The starting design is an antibody Fv that sits across strands and a neighbouring helical surface of its target, a DUF1876 domain-containing protein from Actinomycetes. All structures here are computed, and every outcome is a prediction drawn from their interfaces, not a measurement.

Target: MTHTTEWKTRVVVFEEGDITKAQASVDTTTATFTGYGMARRNPRDPQVHEIGDELAAGRALADLSRKLINEAAQEVDENEERDPRDSEPSRLWL

Starting design: VH: QVQLVQSGAEVKKPGASVKVSCKAFGYTFTSYTIHWVRQAPGQGLEWVGWIKPNSGRTNYAQKFQGRVTMTRDTSISTAYMELSRLRSDDTAVYYCARNKFPGDNSGILDYWGQGTMVTVSS VL: DIQMTQSPSSVSASVGDRVTIACRASQSIGLDLNWYQQRPGKAPQLLIYAAAWLQSGVPSRFSGSGSGTDFTLTINSLQPEDFATYYCQQNLNYPLTFGGGTKLEIK

Backbone model:
Amino acid sequence: MTHTTEWKTRVVVFEEGDITKAQASVDTTTATFTGYGMARRNPRDPQVHEIGDELAAGRALADLSRKLINEAAQEVDENEERDPRDSEPSRLWL
Amino acid sequence: QVQLVQSGAEVKKPGASVKVSCKAFGYTFTSYTIHWVRQAPGQGLEWVGWIKPNSGRTNYAQKFQGRVTMTRDTSISTAYMELSRLRSDDTAVYYCARNKFPGDNSGILDYWGQGTMVTVSS
Amino acid sequence: DIQMTQSPSSVSASVGDRVTIACRASQSIGLDLNWYQQRPGKAPQLLIYAAAWLQSGVPSRFSGSGSGTDFTLTINSLQPEDFATYYCQQNLNYPLTFGGGTKLEIK
């Protein structure tokens, strides 16, 4: 049997002069995680807002991904501390 | 509207324990991590640990490991921090603070309690 | 642990001045840098999160900049209520760590 869960993800991009900021969020069933990204236009580069948007948004999504992974790693550590028998079968049967 | 209200000041002797309470108002208590931060008189801020109210999971700064216990009572939307084997250098204002975003442990602290002064003197 | 170093430790300024406060992390922390204001006898209040995002209700004269290891809080056109102590804080890794504070005093 396949279990499927859908998470809602939003990315909001804010442009301010030569600075673009982005916020990425995900709503899991139990939590909201948020990541942040920023991009600064080099004055020598053409003013193409799409480039700044993509960089800031991509960096925000990478930051969000890091936070999700860190939370999952922490939850595994917490689960092992709460019940060490779940960490390795041979140790759990002691 | 979001508010964290802490218990009153405490005076303790070295070797005793103190338990500080933090009651939450105006939001869903179980959705937001509660952090504890202390400030010695005239000094900066020091993170003590956090508790997730929904699960009761905790994370303590290594400096306090073995001396601090964080708990909560979800029926009254209250978090607790207990510090044992008190020393004079534990004299500080102890703050509870809410994690800005629900369900994560980002450590952005958007609402703070008024603080609880704990004085440890012989 | 990530060390946060603030400079200066204190600054004297007049109403209407522009003030900058620096914060340096001992390793790269990306954008995971927050700023708090603490008025005498009060709890800290969040001003800036994620290096440059302004917390709701905070006046636009406050701004944050920087990434990686070097960060700046800027207050444009100081007001009487801005005289307080300011703290930076990293949230990349636990334990959360704060800078030593910068006390902003009226000249």
């Amino acid at each position: 049997m396949t279990h499927t869960t859908e998470w809602k993800t939003r990315v909001v991009v804010f442009e301010e002069g030569d600075i673009t900021k982005a916020q990425a969020s995900v709503d899991t069933t139990t939590a909201t995680f948020t990541g942040y990204g920023m991009a600064r236009r080099n004055p020598r580069d053409p003013q193409v807002h799409e480039i700044g948007d993509e960089l800031a948004a991509g960096r925000a999504l990478a930051d969000l991904s890091r936070k999700l992974i860190n939370e999952a790693a922490q939850e595994v550590d917490e689960n092992e501390e709460r019940d060490p028998r779940d960490s390795e079968p041979s140790r759990l049967w002691l | 509207q979001v508010q964290l209200v802490q218990s009153g000041a405490e005076v303790k002797k070295p070797g005793a324990s103190v338990k500080v309470s933090c009651k939450a108002f105006g939001y869903t208590f179980t959705s937001y991590t509660i952090h504890w931060v202390r400030q010695a008189p005239g000094q900066g801020l020091e993170w003590v640990g956090w508790i997730k109210p929904n699960s009761g999971r905790t994370n303590y700064a290594q400096k306090f490991q073995g001396r601090v216990t964080m708990t909560r009572d979800t029926s009254i939307s209250t978090a607790y921090m207990e510090l044992s084997r008190l020393r004079s250098d534990d004299t500080a204002v102890y703050y509870c603070a809410r994690n800005k975003f629900p369900g994560d442990n980002s450590g952005i602290l958007d609402y703070w309690g008024q603080g609880t002064m704990v004085t440890v003197s012989s | 642990d990530i060390q946060m170093t603030q400079s200066p430790s204190s600054v004297s300024a007049s109403v209407g001045d522009r003030v900058t406060i620096a914060c340096r992390a001992s390793q790269s922390i990306g954008l995971d840098l927050n700023w708090y204001q603490q008025r005498p006898g009060k709890a800290p209040q969040l001003l800036i999160y994620a290096a440059a995002w302004l917390q709701s209700g905070v006046p636009s004269r406050f701004s944050g900049s920087g990434s990686g290891t070097d960060f700046t809080l800027t207050i444009n056109s100081l007001q009487p209520e801005d005289f307080a102590t300011y703290y930076c804080q990293q949230n990349l890794n636990y334990p959360l760590t704060f800078g030593g504070g910068t006390k902003l005093e009226i000249k």

Numbering is sequential along each chain. VL L31, Y49, A50 and W53 gather around target Y36, on a strand, while the VL A52 backbone hydrogen-bonds to target K21. In CDR-H3, VH F101, P102 and D104 lie along target T32, F33 and T34. Salt bridges reach the helical surface, from VL D32 to target R66 and K67, VH K52 to target E71, and VH R57 to target E78. Each candidate is compared with its parent, the best design so far.

VH R57K, in CDR-H2, is expected to leave affinity about the same. Lysine keeps the salt bridge to target E78 but not arginine's packing there, and VH D104 stops packing against target F33. The conserved charge may be enough. The parent stays.

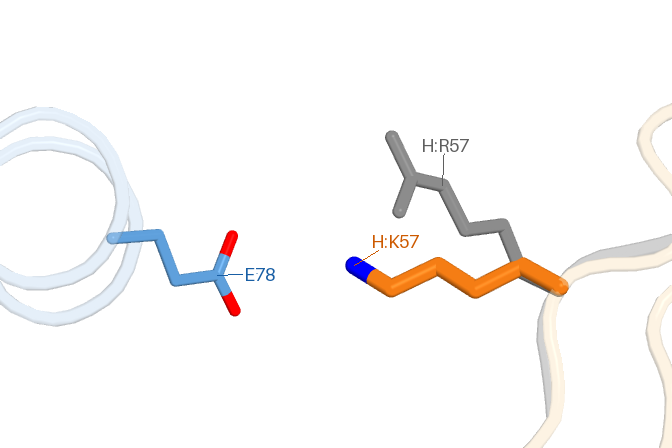
VH R57K beside target E78, with the old binder laid onto the new pose (old side chain gray, new orange, target residues blue). The close-ups each come from a single predicted structure, whose polar contacts are dashed; the text follows the consensus of the predictions, so the two can differ.

VH F101L, in CDR-H3, outperforms the parent in silico and is carried forward. Phenylalanine rests against target T34 and Y36, whereas leucine only grazes these and T32. The contacts do not explain the gain.

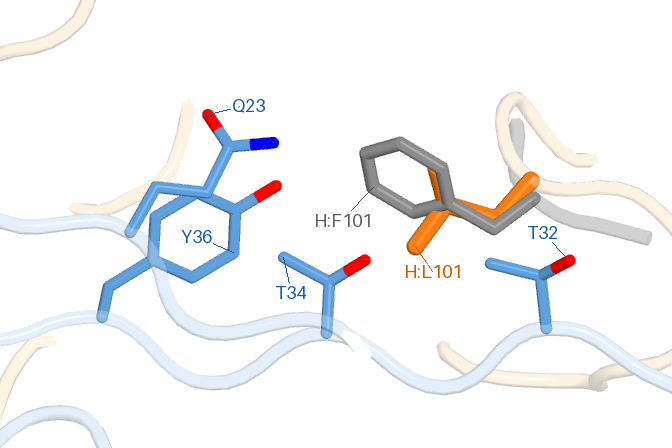
VH F101L with target Q23, T32, T34 and Y36.

VL L31T, in CDR-L1, is expected to reduce affinity sharply. Leucine covers target Y36, G37 and M38; with threonine, the Fv cannot be placed reliably. A shorter, more polar side chain probably fails to cover this stretch of strand.

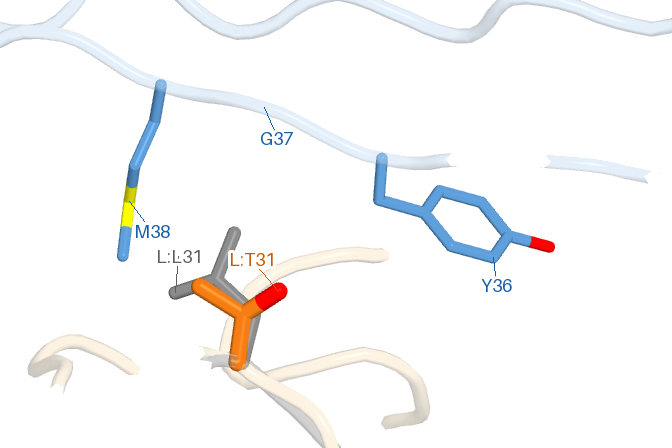
VL L31T with target Y36, G37 and M38.

VL L31I underperforms by a wide margin in silico. Leucine's fit against target Y36 to M38 gives way to an uncertain binding mode. Isoleucine has the same size and hydrophobicity but, like threonine, branches next to the backbone, which suggests that shape matters here.

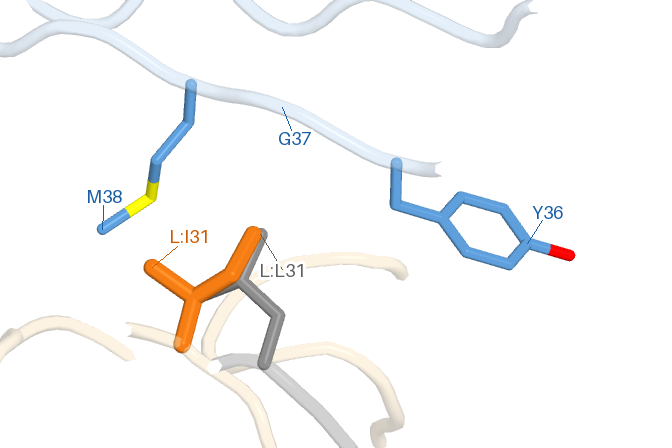
VL L31I beside target Y36, G37 and M38.

VL W53Q, in CDR-L2, is expected to hurt badly. In the parent, tryptophan lies against target K21, Y36 and M38, and the candidate has no dependable pose. Glutamine presumably cannot replace that broad, flat surface.

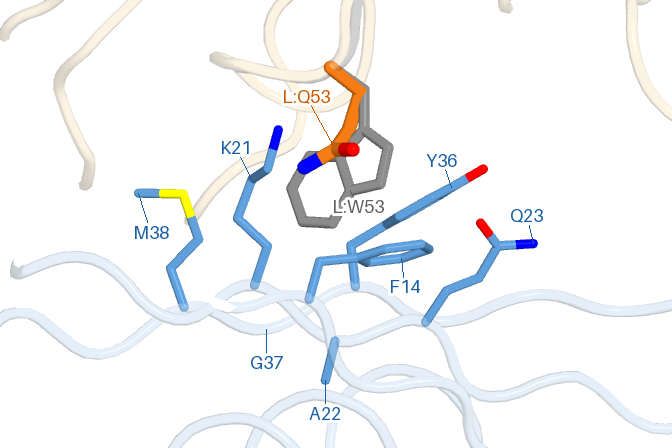
VL W53Q laid onto the parent's pose, with target F14, K21, A22, Q23, Y36, G37 and M38.

The framework substitution VL Y49M is expected to reduce affinity. Tyrosine packs against target Y36, which methionine only brushes. VH P102 gains packing on target T32, but this apparently does not make up for the lost aromatic contact.

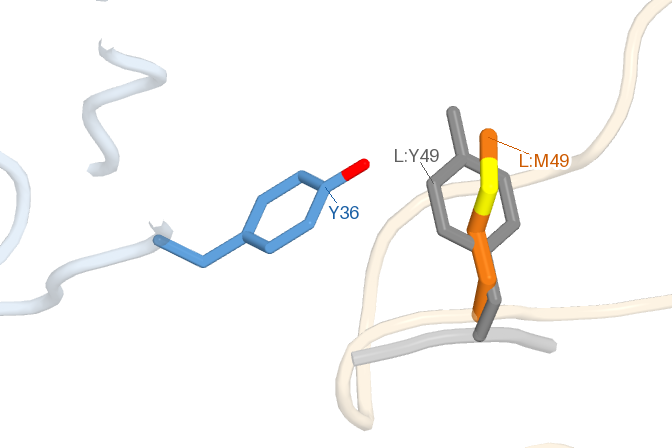
VL Y49M beside target Y36.

With VL D32S, in CDR-L1, the candidate underperforms in silico. The parent's aspartate forms a salt bridge to target R66, although it also lies near the negatively charged target D63. Serine makes no lasting contact, and VL W53 loses its packing on target M38. The salt bridge seems worth more than any repulsion costs.

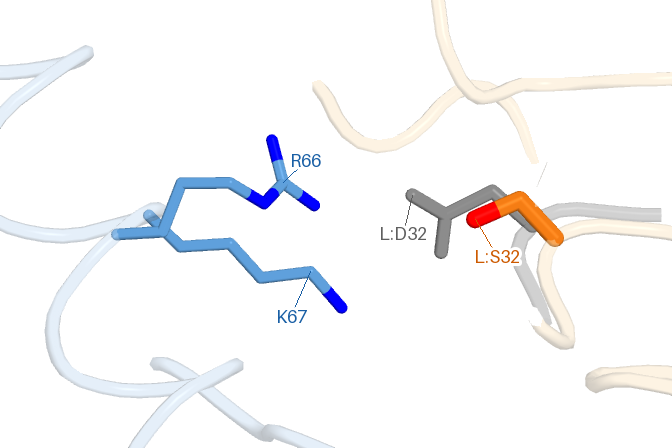
VL D32S with target R66 and K67.

VH P102Q, in CDR-H3, performs on a par with the parent in silico, so proline stays. Both residues make a backbone-to-backbone hydrogen bond with target T32, which may be why the exchange matters little.

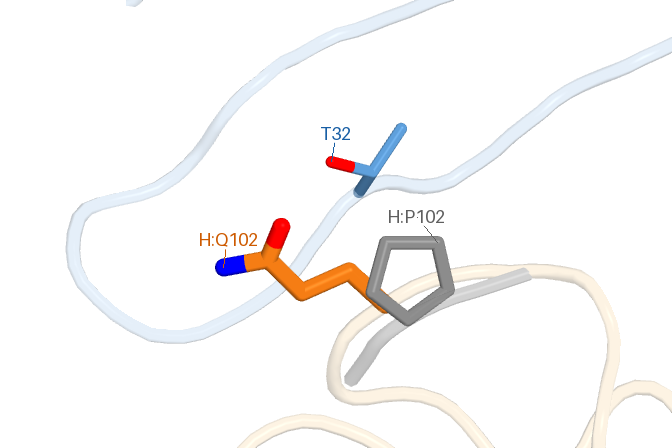
VH P102Q beside target T32.

VL W53F is expected to hurt. Phenylalanine keeps tryptophan's contacts with target K21 and Y36 and adds F14 and A22, but loses M38. The smaller ring appears to preserve the pose while only partly replacing the indole.

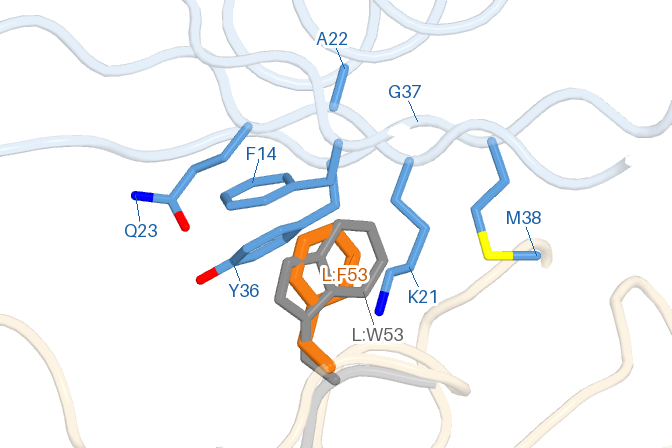
VL W53F with target F14, K21, A22, Q23, Y36, G37 and M38.

VL A50Y, in CDR-L2, is expected to reduce affinity greatly. Alanine sits directly against target Y36, and with tyrosine no credible complex emerges. There is probably no room for a ring where the methyl group fits.

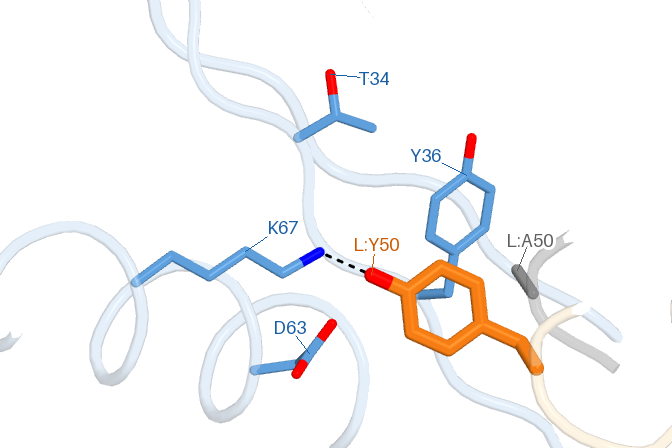
VL A50Y with target T34, Y36, D63 and K67.

VL W53S underperforms severely in silico. Serine removes the ring that spans target K21, Y36 and M38, and the Fv's placement becomes unreliable. Together with glutamine and phenylalanine, this points to a need for a large aromatic side chain.

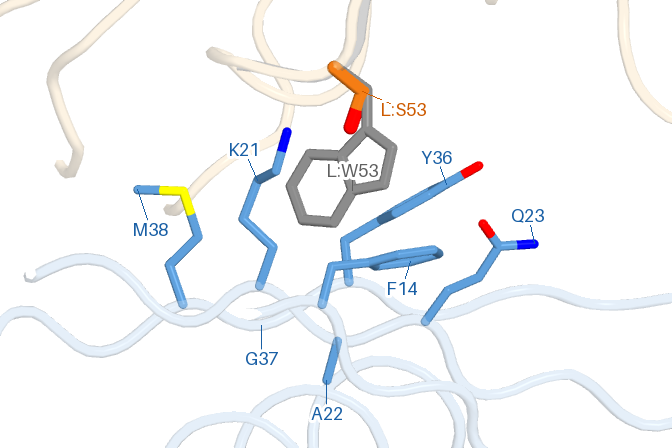
VL W53S laid onto the parent's pose, with target F14, K21, A22, Q23, Y36, G37 and M38.

VH D104T, in CDR-H3, is expected to enhance affinity, and it joins VH F101L in the parent. Both aspartate and threonine lean on target F33, but an uncharged side chain with a methyl group plausibly suits that ring better. VH P102 also gains packing against target T32, and VL W53 gains a hydrogen bond to target Q23, so part of the benefit may be indirect.

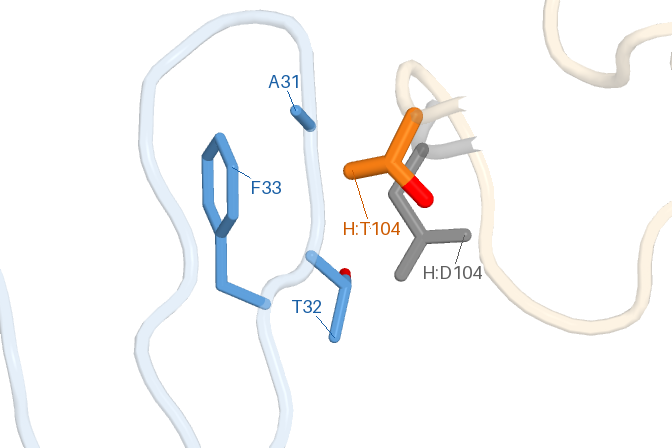
VH D104T with target A31, T32 and F33.

VL A50W is expected to hurt a great deal. Replacing the alanine that touches target Y36 leaves no trustworthy pose. As with tyrosine, crowding is the likely cause.

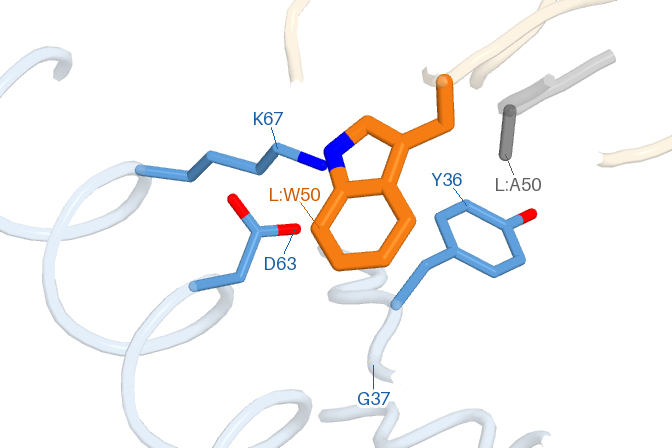
VL A50W with target Y36, G37, D63 and K67.

VH L101Y is expected neither to help nor to hurt, and leucine is kept. Leucine skims target T32 and T34, while tyrosine packs against both and hydrogen-bonds to target Y36. VL W53 meanwhile loses its hydrogen bond to target Q23, which may offset the new contacts.

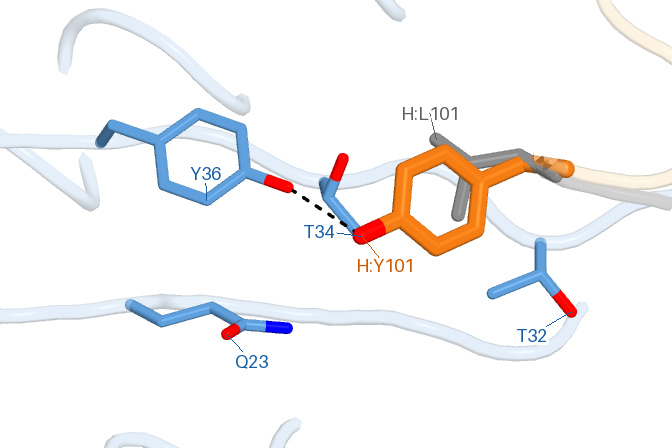
VH L101Y with target Q23, T32, T34 and Y36.

VH N105G, in CDR-H3, is expected to help and is carried forward. Asparagine makes only glancing contact with target Q74, and glycine has no persistent partner. Direct contacts do not account for the improvement; glycine may let the loop settle more easily.

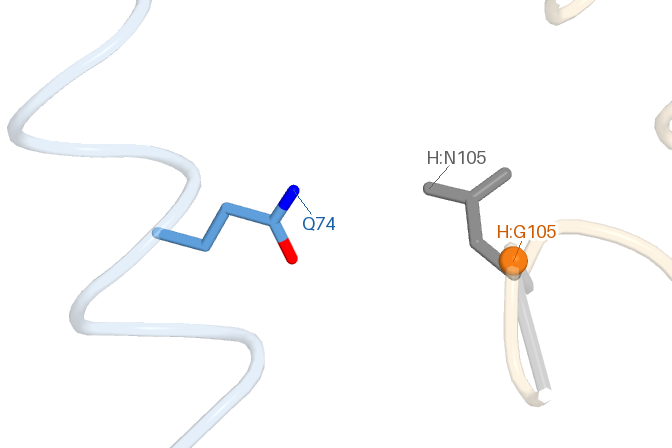
VH N105G beside target Q74.

The best design overall is VH F101L/D104T/N105G with VL unchanged. It far outperforms the start in silico, though its interface is predicted with only moderate confidence.

Final design: VH: QVQLVQSGAEVKKPGASVKVSCKAFGYTFTSYTIHWVRQAPGQGLEWVGWIKPNSGRTNYAQKFQGRVTMTRDTSISTAYMELSRLRSDDTAVYYCARNKLPGTGSGILDYWGQGTMVTVSS VL: DIQMTQSPSSVSASVGDRVTIACRASQSIGLDLNWYQQRPGKAPQLLIYAAAWLQSGVPSRFSGSGSGTDFTLTINSLQPEDFATYYCQQNLNYPLTFGGGTKLEIK

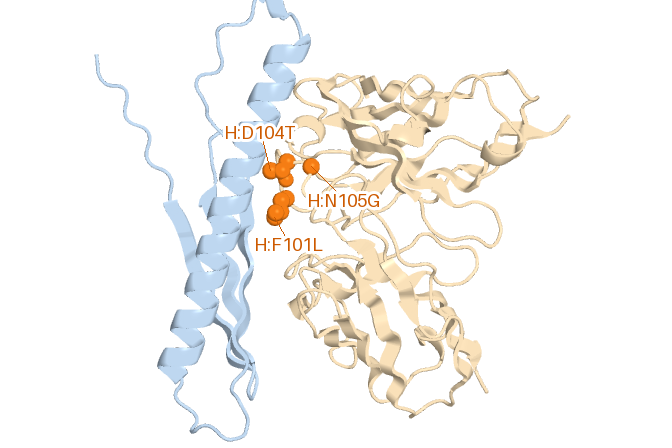
The final complex, with the target pale blue, the binder pale orange and the VH F101L/D104T/N105G positions as orange spheres.

The predictions favor a binder that fits closely around target Y36. That means leucine at VL 31, tyrosine at VL 49, a small residue such as alanine at VL 50, and tryptophan at VL 53, which in the final design also reaches target K21, A22, Q23 and M38. They also favor aspartate at VL 32, opposite target R66 and K67. The salt bridge from VH K52 to target E71 is present in both the starting and final designs but is untested, and VH 57 accepts either arginine or lysine.

In CDR-H3, the predictions favor leucine or tyrosine at VH 101, threonine at VH 104 against target F33, and glycine at VH 105. VH 102 keeps its backbone hydrogen bond to target T32 as either proline or glutamine. The changes to avoid most are threonine or isoleucine at VL 31, bulky rings at VL 50, and smaller polar residues at VL 53. Methionine at VL 49, serine at VL 32 and phenylalanine at VL 53 carry lesser but clear predicted costs.